The target is a bacterial polymerase nucleotidyl transferase domain-containing protein.

Target sequence: MTNKEEILFYLRQFKKEKKERYSILRVGVFGSVARDDMTAESDIDVVVELGKADLFYLIGIKQELEEALHRKVDIIRYRNNMNAFLKQRIDKEAVYV

Starting binder sequence: NKSSEAKELLSEAVKIFKKYLKSFGLNFADDDIIEYLKDPIENTSKDSSKIEELKKEVLKIVENSGNIKTEEELFKLFQKIKEKVHSAIVEYFQ

Co-folded model of the target and the binder:
């Protein structure tokens, strides 16, 4: 069972190794993982900030994280013009590496 | 008007992309799809086709694609649709 600390450790390594390939500026978790509230069936909510927005970068990141973490990953790209409720939740909860 | 018609074309393209993405187990915000459609294309030729004709061409591209099973096939399909609609969609955002 992967826990918050293990997820954050992997994300830190992933960011270092894949920063240029996917144009990653920031990556973090929010939702149940960030709140230490996850179960065995919980999806991992990941937020990314990209230097260049690319739909297929998001697809690649999601797939690599799911393969490594063996859990479903819901990926959200952080944007200033994103849904205001979601933005406030991420701003309040997110743990970035 | 042209702005309203371009908005409808964009909405249809987004729905098509979401349908294919869902078949791969992917659920992305509409804005991520819209930014892909707006992103510059290296070989930009102006397409003066009417919006109605562009909608028909997109549907024909979808009908001719068959089963999409790989990311490479998905990328090629999305590129074909983007190439057809890009200039009309970009005009809407200017």
């Amino acid at each position: 069972m992967t826990n918050k600390e293990e997820i954050l450790f992997y994300l830190r390594q992933f960011k270092k190794e894949k920063k240029e390939r996917y144009s990653i500026l920031r990556v973090g978790v929010f939702g149940s993982v960030a709140r230490d509230d996850m179960t065995a069936e919980s999806d991992i909510d990941v937020v990314v900030e990209l230097g260049k927005a690319d739909l297929f970068y998001l697809i690649g990141i999601k797939q690599e994280l799911e393969e490594a973490l063996h859990r479903k990953v819901d990926i959200i790209r952080y944007r200033n013009n994103m849904n205001a409720f979601l933005k406030q939740r991420i701003d309040k909860e997110a743990v970035y590496v | 008007n042209k702005s309203s018609e371009a908005k409808e074309l964009l909405s249809e393209a987004v729905k098509i992309f979401k349908k294919y993405l869902k078949s791969f187990g992917l659920n992305f915000a509409d804005d991520d799809i819209i930014e892909y459609l707006k992103d510059p294309i290296e070989n930009t030729s102006k397409d003066s086709s009417k919006i109605e004709e562009l909608k028909k061409e997109v549907l024909k591209i979808v009908e001719n694609s068959g089963n999409i099973k790989t990311e490479e096939e998905l990328f090629k399909l999305f590129q074909k649709i983007k190439e057809k609609v890009h200039s009309a969609i970009v005009e809407y955002f200017q």

All structures and outcomes here were computed from predicted interfaces rather than measured.

## Design 1

The binder with L to W at position 21, F to M at 75 and F to W at 78 behaved as a poorer predicted binder than the start. Originally, L21 in helix 1 grazed target L55 and I59, while both helix 4 phenylalanines lay against target F56. The tryptophans may have crowded this patch, but no reliable pose emerged.

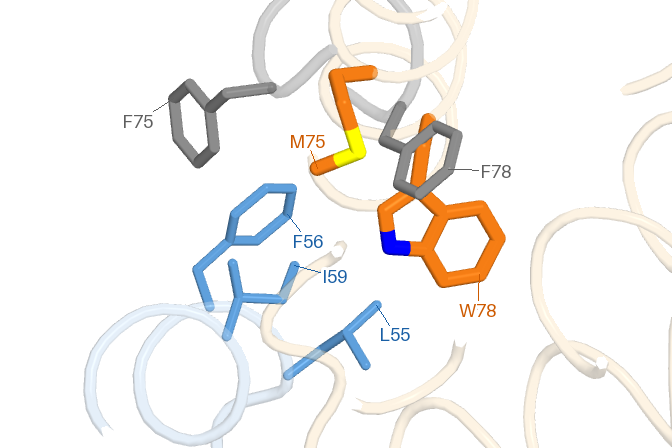
F to W at 78 and F to M at 75, overlaid on the earlier pose, with old side chains gray, new ones orange and target L55, F56 and I59 blue. The close-ups each come from a single predicted structure, whose polar contacts are dashed; the description keeps to bonds found in a majority of the models.

## Design 2

With F to M at position 28, I to V at 33 and F to V at 75, predicted binding trailed the start. The binder's loop residue F28 had nestled among target L55, L58, I59 and I75, while I33 skimmed L55. Smaller side chains plausibly covered less hydrophobic surface, though their placement was uncertain.

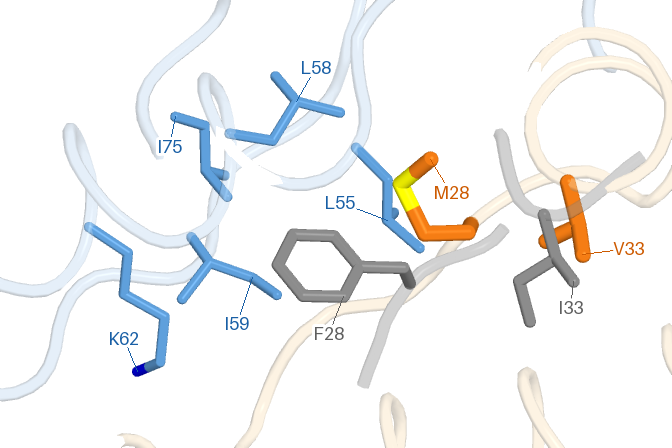
F to M at 28 and I to V at 33, near target L55, L58, I59 and I75.

## Design 3

F to Y at position 75, F to N at 78 and E to K at 83, all in helix 4, were predicted to leave the binder less able to bind. No dependable pose resulted. Binder E83 had lacked a steady partner, so I suspect the polar replacement for F78, which had covered target L55 and F56.

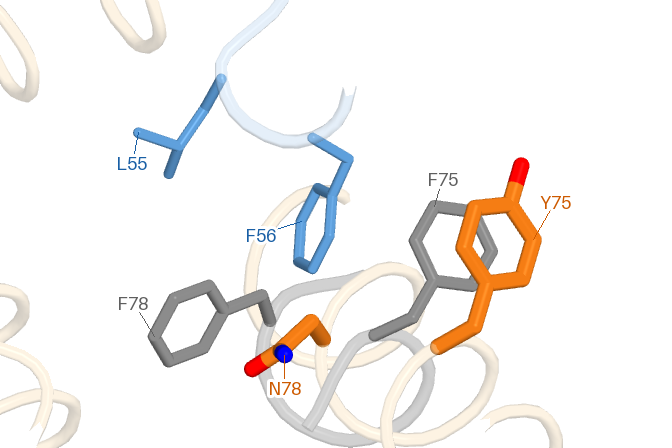
F to N at 78 and F to Y at 75, overlaid on the earlier pose beside target L55 and F56.

## Design 4

The variant with D to Y at position 32 and F to V at 75 was modelled as a compromised binder. In helix 2, D32 had formed salt bridges with target R77 and R79. Losing that charge, or the ring at 75, could explain why it found no convincing pose.

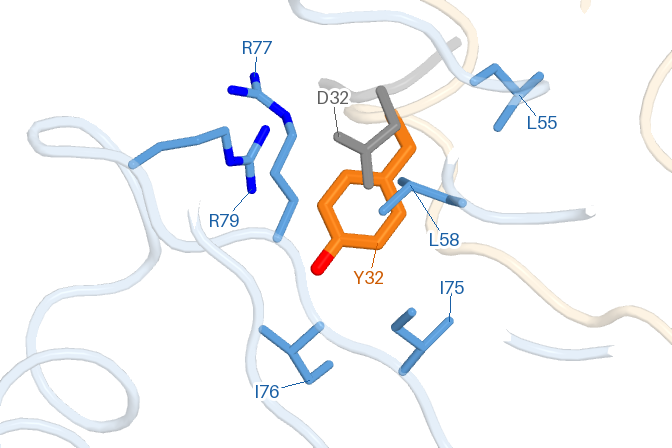
D to Y at 32, near target L58, R77 and R79.

## Design 5

With A to Q at position 29, F to Y at 75 and F to D at 78, computed binding fell short of the start. The pose was unresolved, but a carboxylate at 78 would probably suit hydrophobic target L55 and F56 poorly.

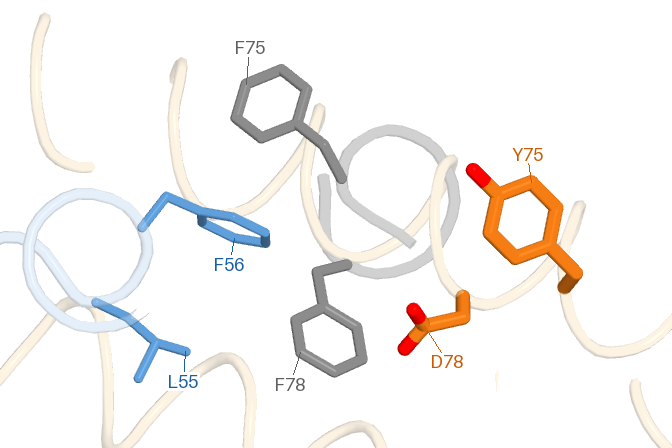
F to D at 78 and F to Y at 75, overlaid on the earlier pose beside target L55 and F56.

## Design 6

E to D at position 35, E to P at 71 and F to Y at 75 were predicted to make the binder far better able to bind. This became the working design. The shorter acid in helix 2 kept its salt bridge to target R77 and now also packed against it. Y75 still met target F56, whereas P71 traded packing on target I59 for glancing contacts.

Elsewhere, binder L21 settled onto target L55, and binder D39 paired with target K52. The interface may have seated more closely, though no single mutation can take the credit.

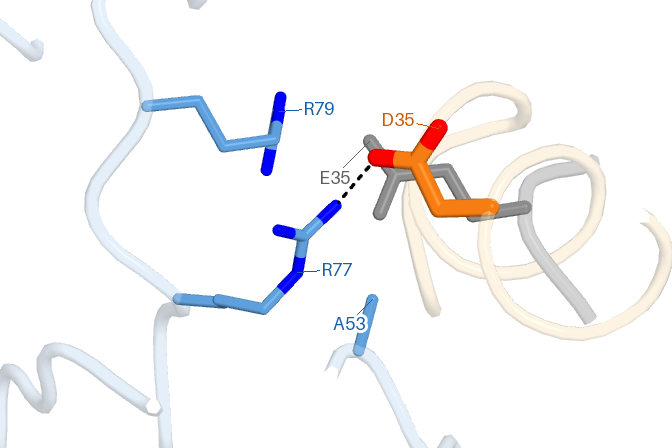
E to D at 35, near target A53, R77 and R79.

## Design 7

The variant with F to W at position 28, D to A at 32 and Y to Q at 36 behaved as a far weaker predicted binder than the working design. It could not be placed reliably. Alanine cannot bridge target R77 and R79, glutamine lacks the ring that had covered target D54, L55 and F56, and tryptophan may have overfilled the site of binder F28.

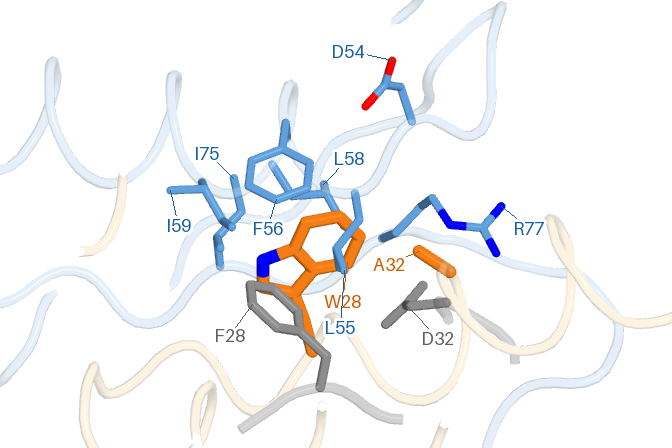
F to W at 28 and D to A at 32, overlaid on the earlier pose near target L55, L58, I75 and R77.

## Design 8

With A to Q at position 29 and P to M at 71, predicted binding surpassed that of the working design, and both mutations were carried forward. In the loop, Q29 hydrogen-bonded to target R79, which alanine had hardly reached. M71 packed against target F56 and I59, where proline had offered little. Either gain could account for the improvement.

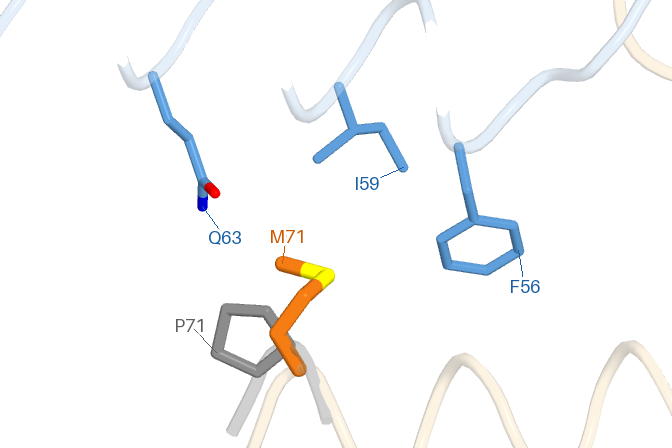
P to M at 71, near target F56, I59 and Q63.

## Design 9

L to S at position 21, L to N at 26 and M to V at 71 were predicted to leave the binder much less able to bind. S21 lost target L55, and loop residue N26 lost target I59 while keeping K62. Since V71 retained both its partners, the polar replacements for leucine seemed the likelier cause.

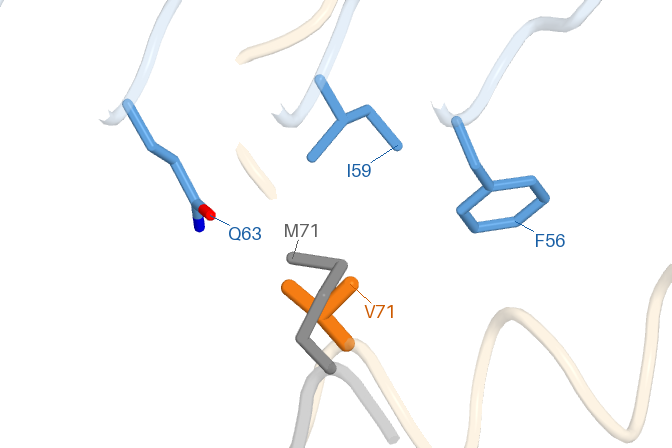
M to V at 71, near target F56, I59 and Q63.

## Design 10

The variant with L to F at position 26, Y to F at 36 and E to G at 42 was modelled as a severely compromised binder. F26 additionally reached target Q63, but F36, lacking the hydroxyl, lost target D54. Binder L21 and D35 also lost packing, perhaps through a shift in seating. Loop position 42 made no steady contact either way.

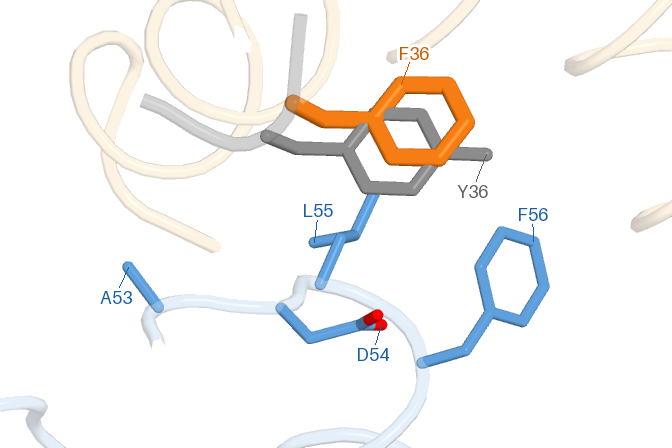
Y to F at 36, near target D54, L55 and F56.

## Design 11

With L to M at position 21, I to V at 33 and D to I at 39, computed binding lagged far behind the working design. M21 and V33 preserved their predecessors' contacts with target L55. Loop residue I39, however, let go of target K52 and A53, and binder D35 and Y36 lost some packing, suggesting that this stretch had loosened.

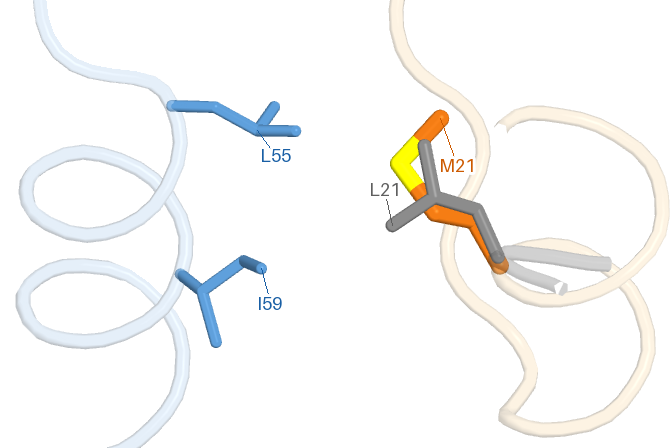
L to M at 21, near target L55 and I59.

## Design 12

L to E at position 21, D to E at 35 and Y to H at 36 were predicted to leave the binder far less able to bind. H36 gained a hydrogen bond to the backbone of target L55, but binder E21 and F78 no longer packed on that leucine. The longer E35 also lost the salt bridge to target R77. These losses apparently outweighed the new bond.

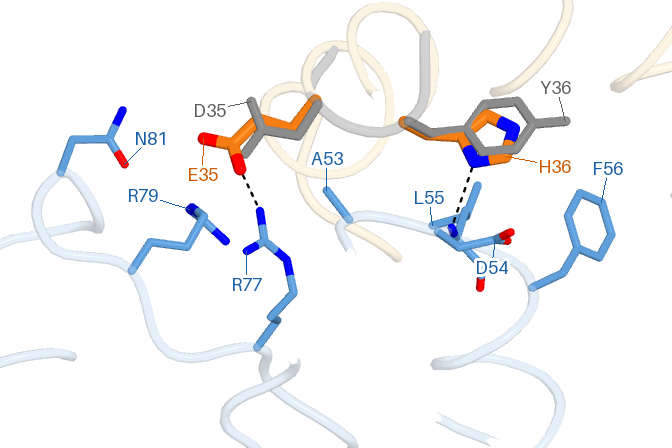
Y to H at 36 and D to E at 35, near target D54, L55, F56 and R77.

## Design 13

The variant with L to F at position 21 and D to Q at 35 behaved as a much poorer predicted binder. F21 reached target I59 as well as L55, but neutral Q35 only brushed target R77. Binder D39 also lost its bridge to target K52, so weakened charge pairing was a plausible cause.

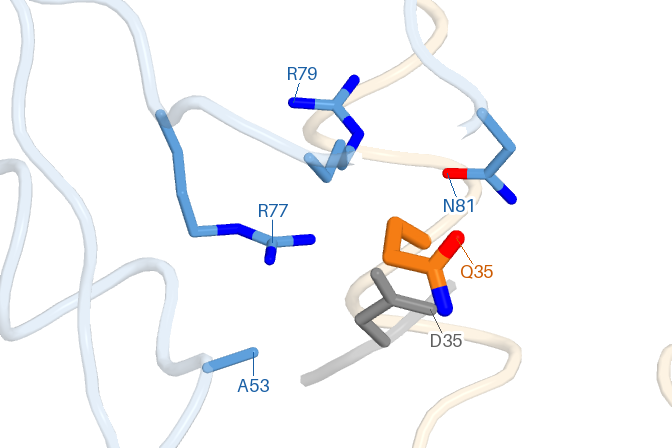
D to Q at 35, near target R77, R79 and N81.

## Design 14

With F to H at position 28, Y to I at 36 and D to E at 39, predicted binding fell far below that of the working design. Without a trustworthy pose, I can only infer that replacing both large rings around target L55 removed important packing.

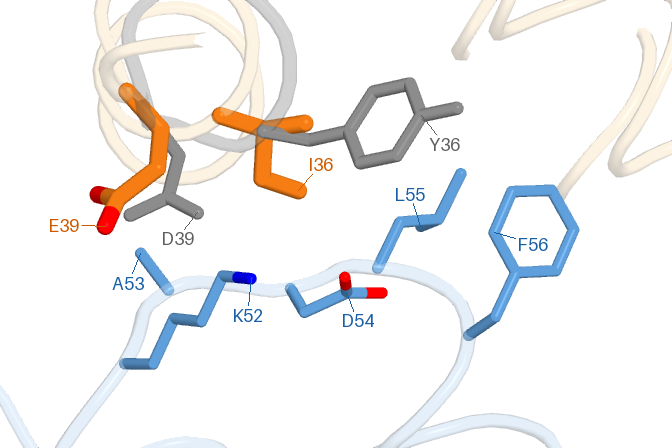
Y to I at 36 and D to E at 39, near target K52, D54, L55 and F56.

## Design 15

L to V at position 26 and D to P at 39 left the binder much less able to bind in the prediction. The shorter V26 kept target K62 but no longer reached I59, and P39 lost target K52 and A53. Both loop positions seemed to have given up useful contact.

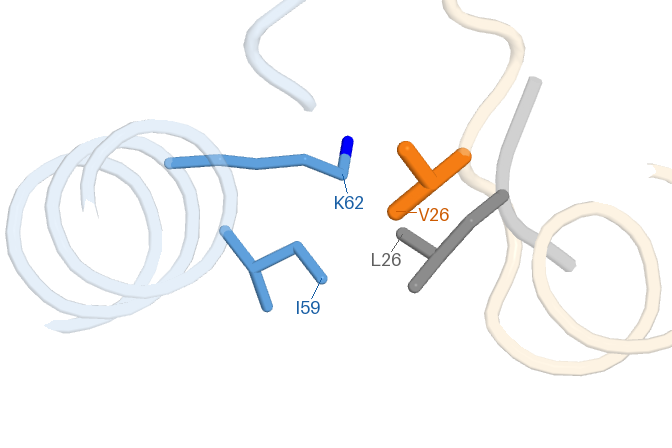
L to V at 26, near target I59 and K62.

## Design 16

The variant with D to M at position 39, I to V at 51 and M to I at 71 was modelled as an improved binder and became the working design. M39 gave up the salt bridge but lay along target K52, A53 and D54, suggesting that packing could replace charge here. Binder Y36 meanwhile lost target D54. I71 kept target F56 and I59, and V51 in helix 3 made no steady contact.

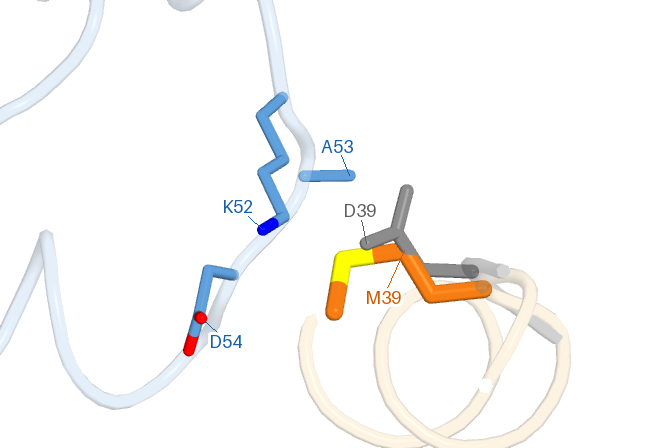
D to M at 39, near target K52, A53 and D54.

## What the target wants

Design 16 was the best overall, with predicted binding far better than the start. It carried Q29, D35, M39, V51, I71 and Y75.

Final sequence: NKSSEAKELLSEAVKIFKKYLKSFGLNFQDDDIIDYLKMPIENTSKDSSKVEELKKEVLKIVENSGNIKTIEELYKLFQKIKEKVHSAIVEYFQ

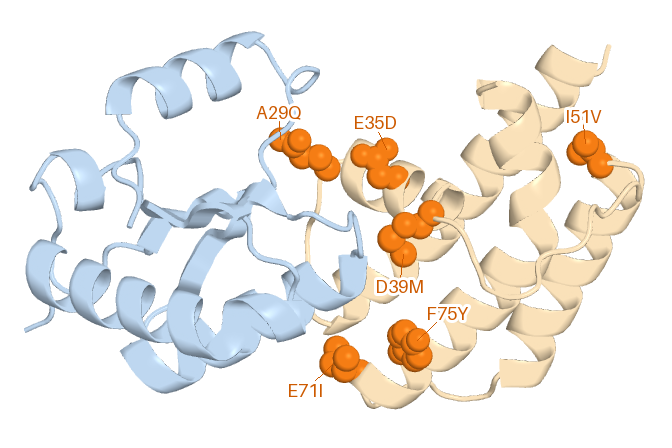
The final complex, with the target pale blue, the binder pale orange and side chains that differ from the start as orange spheres.

The predictions favor hydrophobic cover over target L55, F56, L58 and I59. On the binder, that means leucines at 21 and 26, phenylalanines at 28 and 78, tyrosines at 36 and 75, L74, and methionine or isoleucine at 71. They also favor aspartates at 31, 32 and 35 facing target R77 and R79, and a side chain at 39, methionine or aspartate, that stays against target K52 and A53.

They disfavor designs that put polar residues at 21, 26 or 78, replace F28 or Y36, neutralize 32 or 35, or place isoleucine or proline at 39. Because mutations always came in groups, each of these preferences remains an inference.